The target is the probable chemoreceptor glutamine deamidase CheD from a Spirochaetota bacterium.

Target sequence: MIRVFDATIKQPVVILVPGEYFAAENQVLSTIVGSCFVVCLYDSIKKIGGMGHCLLPVLSSLQMKKEDIFNYNINFMEHIIGQMVKLGADRKNFIVKVFGGTGSSYNQKYTTDFISEYCKNENMSLDAIDIGGNYRRKLYFFCDTGKVHRYLVEANDSVSEFIKMEKEFIDKVLTDKVQYGNVILFE

Starting nanobody: DVQLVESGGGSVQAGGSLRLSCAASGRTDGILLMAWFRQAPGKEREFVVAIIISSGRTSYADSVKGRFTISVDNAKDTVYLQMNSLKPEDTAVYYCAALVFDLDTGILKDYWGLGTQVTVSS

Backbone model:
């Protein structure tokens, strides 16, 4: 997690890489996403935001244990929420936005179904879904307002580095059977 | 793009063995895992086995555990399926598949071979 001055929006941002999550008041959180998913959570009453990179895609039909992917994604959501609650957020106020999922329509459907069911079961408002397409997204999440600015970005050194980090993170989760609680993807 | 070519299918009597090969070519540096699926006539395609290329970790369907073994060559572009103690219910078209992450675009996509027939007679 890196704190920098962003030349595009001309203010400080906190940059999240794949696998990171952060909750804040009055800060701008930023990341770049490809096939993974970024979730933005916002308490509109307390003015507290939380961002997580990366909800895992439900991998293609090659994937053996979809339930383990879902359990990872549930735990990742709960970690973001936990940080927001420590700042004074109330889960009942949460608004959810989801971004990413570049490429496969299979991943889009399964991720949409997961997020929709999660939000329904937790009584949270699903406010935006901006997933799919053949492009990468740069995101700025304004924790004071809950607004997300999304830019479609072309390949460059910075974008390519983030995309490589996504691949490495996915590969690590597929390989490590115990790193995220009791999740076992492969024996 | 990645291309997958299966070989080694054929006919064998129950209790016999076959060894399938799947050669990957093209942009193979983004391959995360390779897998075998199979489809018998009138049935849905079913998972057989997968291997994570970076770690060598494997996962087998319960129906083939102890009888089938997946391996990968040193160049990590060819996978093998050793099928022992074959049963008539193993009769199917066997498909090789790869899950590939395109490092330029960030697109995650699966690729499939055309399949190879395995027939086990009683």
């Amino acid at each position: 997690m890196i704190r920098v001055f962003d030349a595009t929006i001309k203010q400080p941002v906190v940059i999240l890489v794949p696998g990171e999550y952060f909750a804040a008041e009055n800060q701008v959180l930023s990341t770049i996403v490809g096939s993974c998913f970024v979730v933005c959570l916002y308490d509109s009453i307390k003015k507290i935001g939380g961002m997580g990179h990366c909800l895992l895609p439900v991998l293609s039909s090659l994937q053996m244990k979809k339930e383990d992917i879902f359990n990872y994604n549930i735990n990742f959501m709960e970690h973001i929420i936990g940080q927001m609650v420590k700042l004074g957020a109330d889960r009942k106020n949460f608004i959810v936005k989801v971004f990413g999922g570049t490429g496969s329509s299979y991943n889009q459907k399964y991720t949409t179904d997961f997020i929709s069911e999660y939000c329904k079961n937790e009584n949270m408002s699903l406010d935006a879904i901006d997933i799919g397409g053949n492009y990468r997204r740069k995101l700025y999440f304004f924790c004071d307002t809950g607004k997300v600015h999304r830019y479609l970005v072309e390949a460059n050194d910075s974008v390519s580095e983030f995309i490589k980090m996504e691949k490495e993170f996915i590969d690590k989760v597929l390989t490590d059977k115990v790193q995220y609680g009791n999740v076992i993807l492969f024996e | 793009d990645v291309q997958l070519v299966e070989s080694g299918g054929g006919s064998v009597q129950a209790g016999g063995s076959l060894r399938l090969s799947c050669a990957a070519s093209g942009r193979t540096d983004g391959i995360l895992l390779m897998a075998w699926f199979r489809q018998a006539p009138g049935k849905e395609r079913e998972f057989v086995v997968a291997i994570i290329i970076s770690s060598g970790r494997t996962s087998y369907a319960d129906s083939v555990k102890g009888r089938f073994t997946i391996s990968v060559d040193n160049a990590k572009d060819t996978v093998y399926l050793q099928m022992n103690s074959l049963k008539p219910e193993d009769t199917a078209v066997y498909y090789c598949a790869a899950l590939v992450f395109d490092l330029d675009t960030g697109i995650l996509k699966d690729y499939w071979g055309l399949g190879t027939q395995v027939t086990v007679s009683s």

All structures here are computed, so read every effect on binding as a prediction rather than a measurement.

The first step swaps the binder's Ser54 to Lys in CDR2 (numbering runs sequentially along each chain), and predicted affinity holds about level. Serine hydrogen-bonds to target Asp171, on a helix. Lysine might be expected to form a salt bridge there, but it only rests against the aspartate, while binder Asp110 loses touch with target Ser60. The starting design remains the current lead.

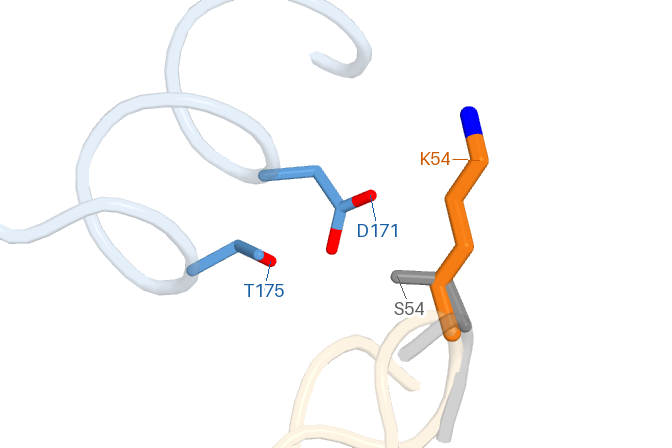
Ser54 to Lys, with the old side chain in gray, the new one in orange, and target Asp171 and Thr175 in blue. These views use one predicted model apiece and draw its polar contacts as dashes; only those that persist from model to model count as bonds in the text.

Next, Ser59 to Ala in CDR2 comes with Leu103 to His and Leu108 to Arg in CDR3, and the combination underperforms badly in silico. In the current lead, Ser59 only grazes target Met64, but Leu103 lies against target Lys167, and Leu108 touches target Leu59 while its backbone bonds to Ser35. The variant yields no reliable pose. Making both leucines polar plausibly spoils their packing, though no swap can be blamed individually.

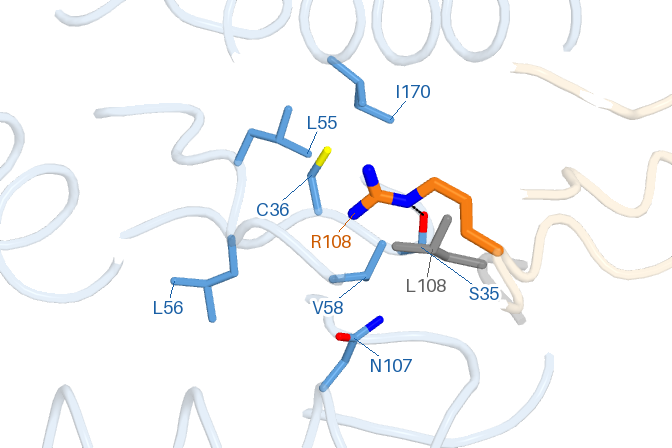
Leu108 to Arg, shown with target residues including Ser35, Leu56, Val58 and Ile170.

With Gly106 to Leu in CDR3, predicted affinity falls. The glycine's backbone hydrogen-bonds to target Ser35, including a direct link between the main chains. Such a close approach may leave no room for a side chain, although the variant cannot be placed confidently enough to check.

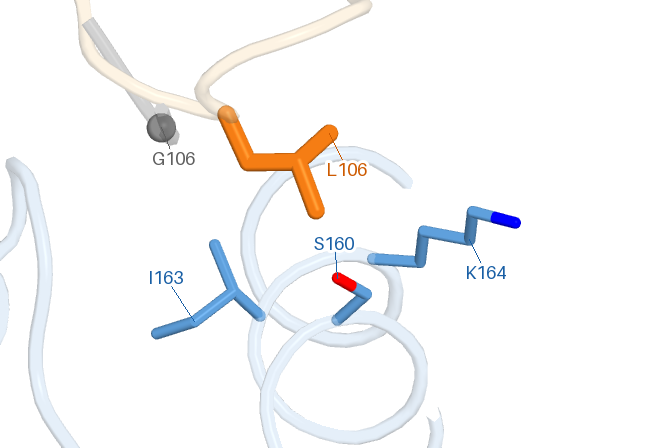
Gly106 to Leu, shown with target Ser160, Ile163 and Lys164.

Combining Ile52 to Leu in CDR2 with Leu103 to Glu and Thr105 to Tyr in CDR3 makes predicted affinity fall sharply. Ile52 barely reaches the target helix around Leu174, and Thr105 just brushes target Thr102 and Arg136, so Leu103 has the firmest contact to lose. With no trustworthy model of the new complex, however, any of these swaps could be responsible.

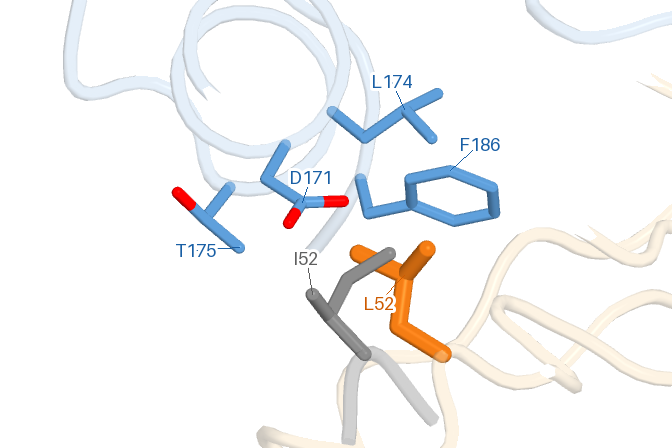
Ile52 to Leu, shown with target Asp171, Leu174, Thr175 and Phe186.

On its own, Leu103 to Asp underperforms the current lead in silico. An acid beside target Lys167 sounds attractive, but much of a lysine side chain is hydrocarbon, a good surface for leucine. The short, charged aspartate probably gives up that packing, an inference only, since no dependable pose emerges.

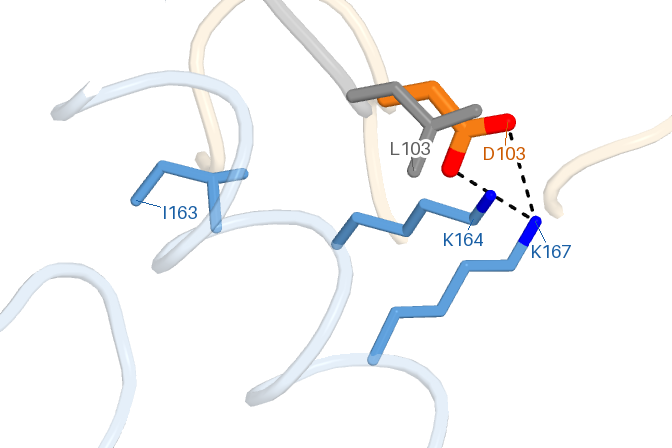
Leu103 to Asp, shown with target Ile163, Lys164 and Lys167.

Swapping Phe101 to Tyr in CDR3 makes predicted affinity rise. Phenylalanine lies along target Ile163, Glu166, Lys167 and Ile170. Tyrosine keeps most of that helix packing and adds hydrogen bonds to Glu166 and the backbone of Ser35, so a ring with a polar tip appears to suit the site. Elsewhere, binder Leu108 picks up target Pro57, and binder Asp110 leaves target Ser60. This becomes the current lead.

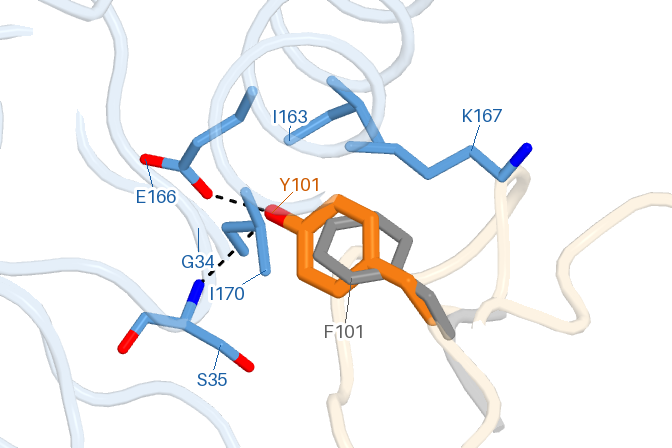
Phe101 to Tyr, shown with target Ser35, Ile163, Glu166, Lys167 and Ile170.

The next step joins Arg57 to Pro in CDR2 with Tyr101 to Gln and Leu108 to Met, and it underperforms by a wide margin in silico. No convincing pose remains. Glutamine can hydrogen-bond but lacks the ring that covers the target helix, methionine alters the side chain touching target Pro57 and Leu59, and proline constrains the backbone where Arg57 makes only glancing contact. Their separate costs are unknown.

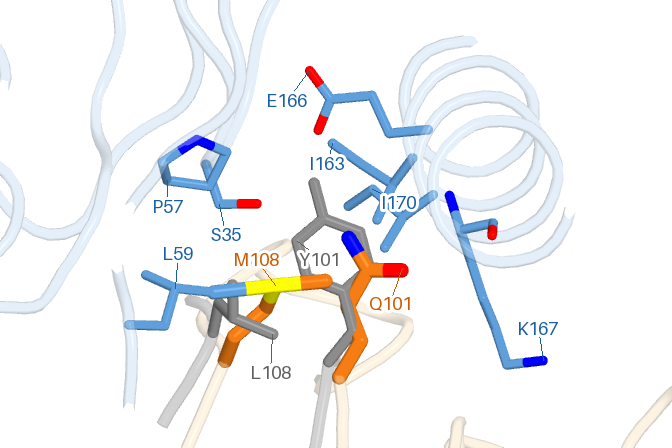
Tyr101 to Gln and Leu108 to Met, shown with target residues including Ser35, Pro57, Leu59 and Glu166.

Ile107 to Gly, in CDR3, outperforms the current lead in silico. Isoleucine sits against target Gly103, whereas glycine hardly touches the target. Binder Tyr101 now bonds to the backbone of target Ile163 instead of Ser35, the backbone of binder Asp104 gains a bond to target Arg136, and binder Leu108 loses its backbone bond to Ser35. Glycine's flexibility may let the loop settle more favorably. The swap is carried forward alongside Tyr101.

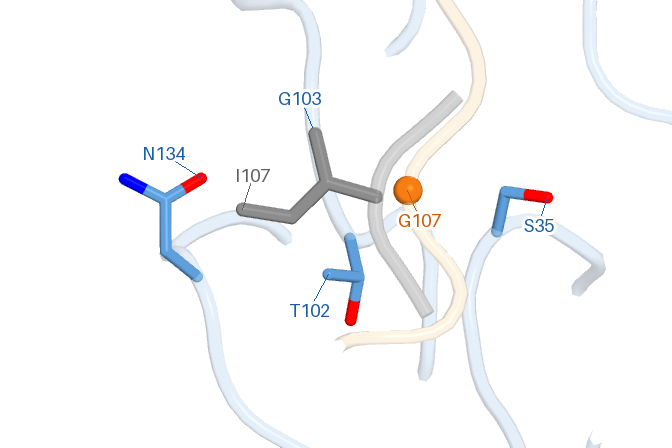
Ile107 to Gly, shown with target Ser35, Thr102, Gly103 and Asn134.

Changing Ser55 to Asp in CDR2 leaves predicted affinity essentially unchanged. Either residue rests on target Thr175. Binder Arg57 gains a salt bridge with target Asp176, but binder Leu32 and Leu103 lose contact with target Asp171 and Lys164, respectively. These effects may cancel, and the swap is not kept.

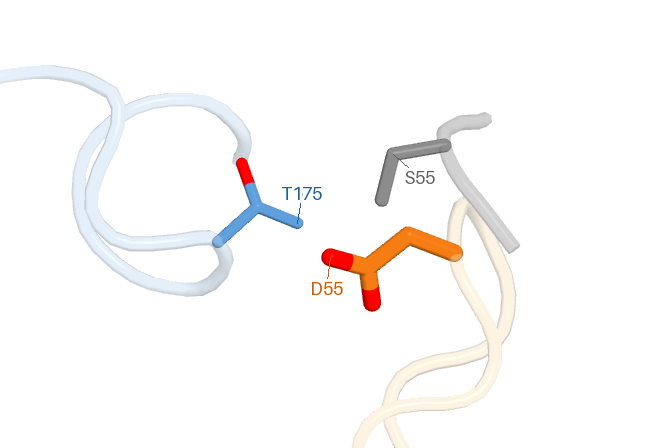
Ser55 to Asp, shown with target Thr175.

Thr105 to Trp in CDR3 comes next, and predicted affinity falls. Threonine touches target Asn134, and the indole extends to Thr102 and Gly103 as well. Binder Asp110 and Trp112 also reach target Ser61, while binder Leu103 slips off target Lys164. The contacts do not readily explain the decline, though covering polar loops with a bulky ring may carry a cost.

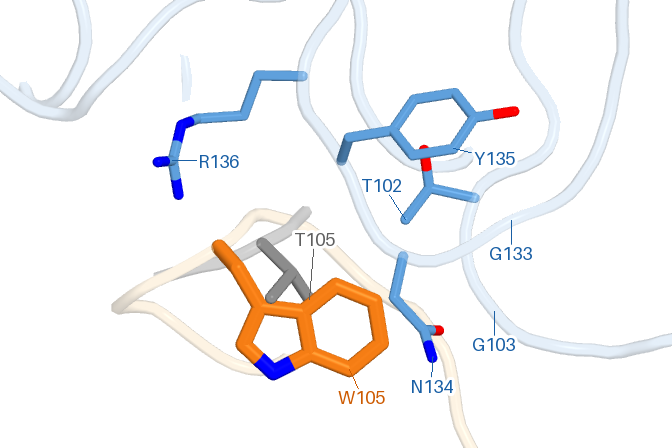
Thr105 to Trp, shown with target residues including Thr102, Gly103, Asn134 and Arg136.

A design with Ile52 to Tyr underperforms in silico. In the current lead, isoleucine makes hydrophobic contact with target Leu174 and Val178, and tyrosine trades Val178 for Thr175. Binder Arg57 gains a bond to the backbone of target Leu174 but ends up near the similarly charged target Lys177, and binder Leu103 loses target Lys164. Bulk and charge repulsion could both contribute.

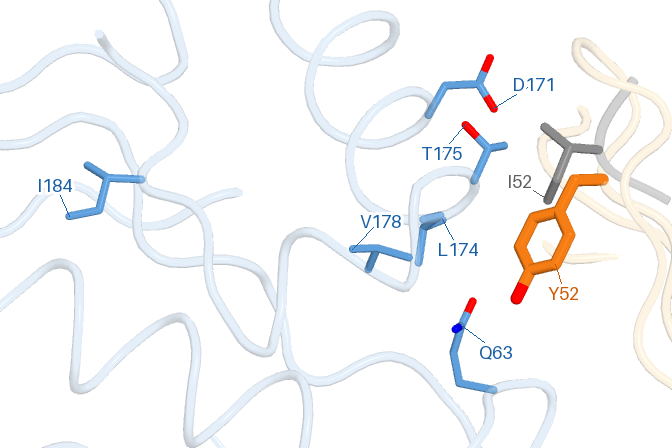
Ile52 to Tyr, shown with target residues including Leu174, Thr175 and Val178.

Leu32 to Met in CDR1, Ala50 to Asp in CDR2 and Lys109 to His in CDR3 go in together, and predicted affinity rises. Methionine keeps leucine's contacts with target Lys167 and Asp171 and reaches Ile170 in place of Leu174. Where Ala50 only skims target Ile184, aspartate forms a salt bridge with target Lys177, which also gains a hydrogen bond from binder Ser59.

Lys109 has no steady partner, but histidine nestles against target Gly103 and hydrogen-bonds to the backbone and side chain of Ser104. Binder Leu103 again loses target Lys164. Giving underused positions polar partners is a plausible source of the gain, but no swap is tested alone. All three enter the current lead.

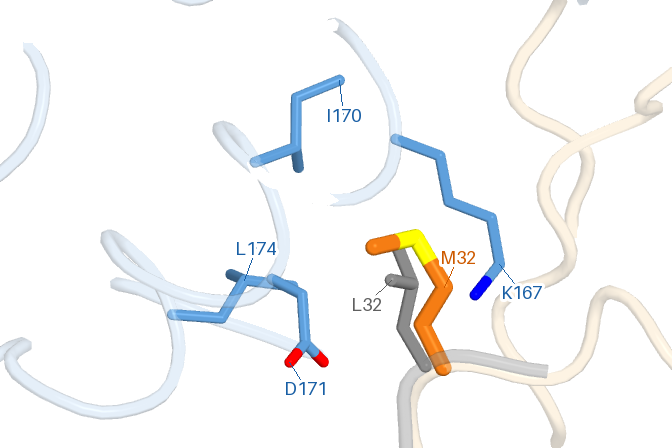
Leu32 to Met, shown with target Lys167, Ile170, Asp171 and Leu174.

After Leu108 to Phe, predicted affinity falls steeply. By now the leucine touches target Ser35, and its backbone hydrogen-bonds to target Thr102, Ser104 and Ser105. Phenylalanine reaches Pro57, Leu59 and Ile170 as well as Ser35, but those backbone bonds vanish, along with the bonds from binder His109 to Ser104. The larger ring seems to pull this stretch away from the target loop.

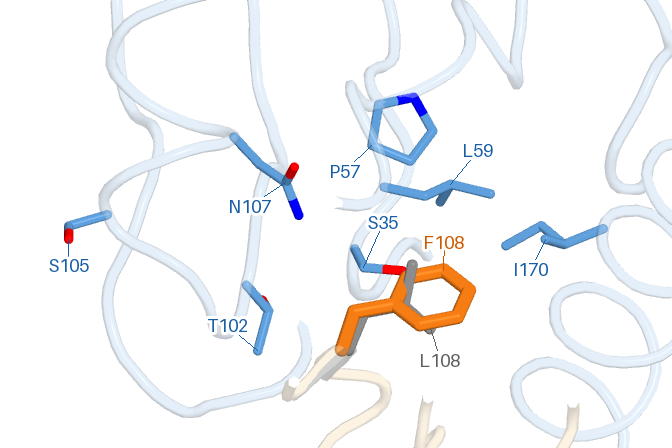
Leu108 to Phe, shown with target residues including Ser35, Pro57, Leu59, Thr102, Ser105 and Ile170.

Ile52 to Val performs on a par with the current lead in silico. One carbon shorter, valine lets go of target Thr175 but keeps Leu174, which suggests that a compact, branched side chain on Leu174 is enough. Isoleucine stays.

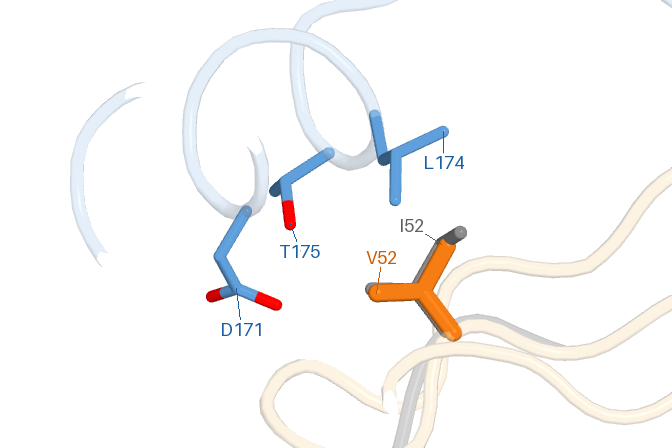
Ile52 to Val, shown with target Asp171, Leu174 and Thr175.

When Ile52 to Val is combined with Asp102 to Asn and Asp104 to Arg in CDR3, predicted affinity hardly moves. Valine again touches target Leu174, and position 102 goes from brushing target Ile163 to having no regular contact. Arg104 keeps the bond to target Arg136, probably tolerating the charge reversal because that bond uses the binder's backbone. Binder His109 loses its bonds to target Ser104 without an evident net penalty. The current lead is unchanged.

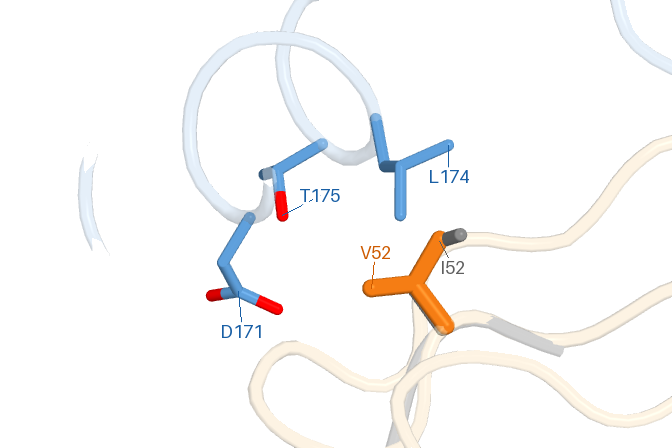
The Ile52 to Val swap from this combination, shown with target Asp171, Leu174 and Thr175.

Swapping Ile52 to Pro gives a design that underperforms in silico. Proline keeps target Thr175 but loses Leu174, which binder Leu99 now touches, and the bond from binder Ser59 to target Lys177 disappears. Proline's rigid ring and missing amide hydrogen may distort CDR2, and the swap is dropped.

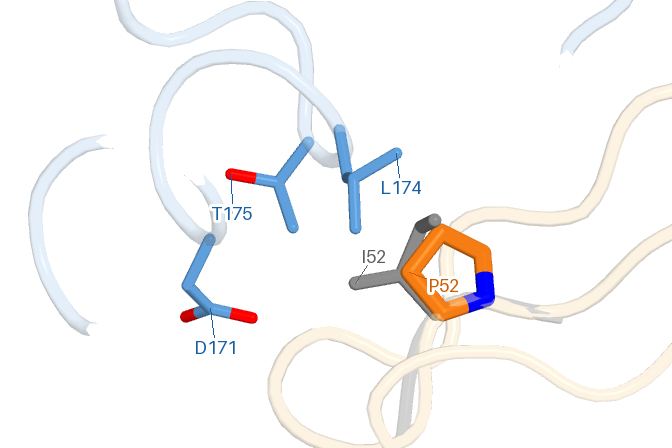
Ile52 to Pro, shown with target Asp171, Leu174 and Thr175.

The best design overall carries Leu32 to Met, Ala50 to Asp, Phe101 to Tyr, Ile107 to Gly and Lys109 to His. It far outperforms the start in silico, with a confidently modeled interface.

Final sequence: DVQLVESGGGSVQAGGSLRLSCAASGRTDGIMLMAWFRQAPGKEREFVVDIIISSGRTSYADSVKGRFTISVDNAKDTVYLQMNSLKPEDTAVYYCAALVYDLDTGGLHDYWGLGTQVTVSS

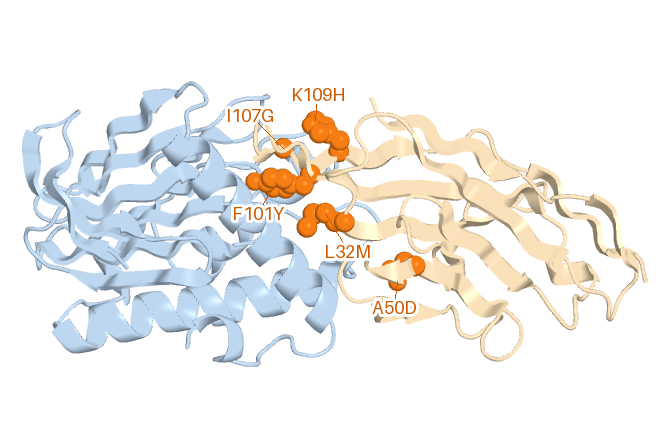
The whole final complex, with the target in pale blue, the binder in pale orange and the side chains that differ from the start as orange spheres.

Along the target helix from Ile163 to Asp176, the predictions favor nonpolar packing with well-placed polar groups. On the binder, that means tyrosine at 101 to cover the helix and bond to target Glu166, leucine at 103 against target Lys167, and isoleucine or valine at 52 against target Leu174. Met32 on the helix, Asp50 facing target Lys177 and His109 beside target Ser104 are favored as a group.

Against the target's loops, the models favor a CDR3 whose backbone can get close: glycine at 106 and 107, threonine at 105 and leucine at 108. Binder Leu33, Phe37, Leu99 and Trp112 surround target Leu62 in both the starting and final models, though they are never varied. The predictions argue against aspartate at 103, proline or tyrosine at 52, and extra bulk at 105, 106 or 108, even where a larger side chain touches more of the target.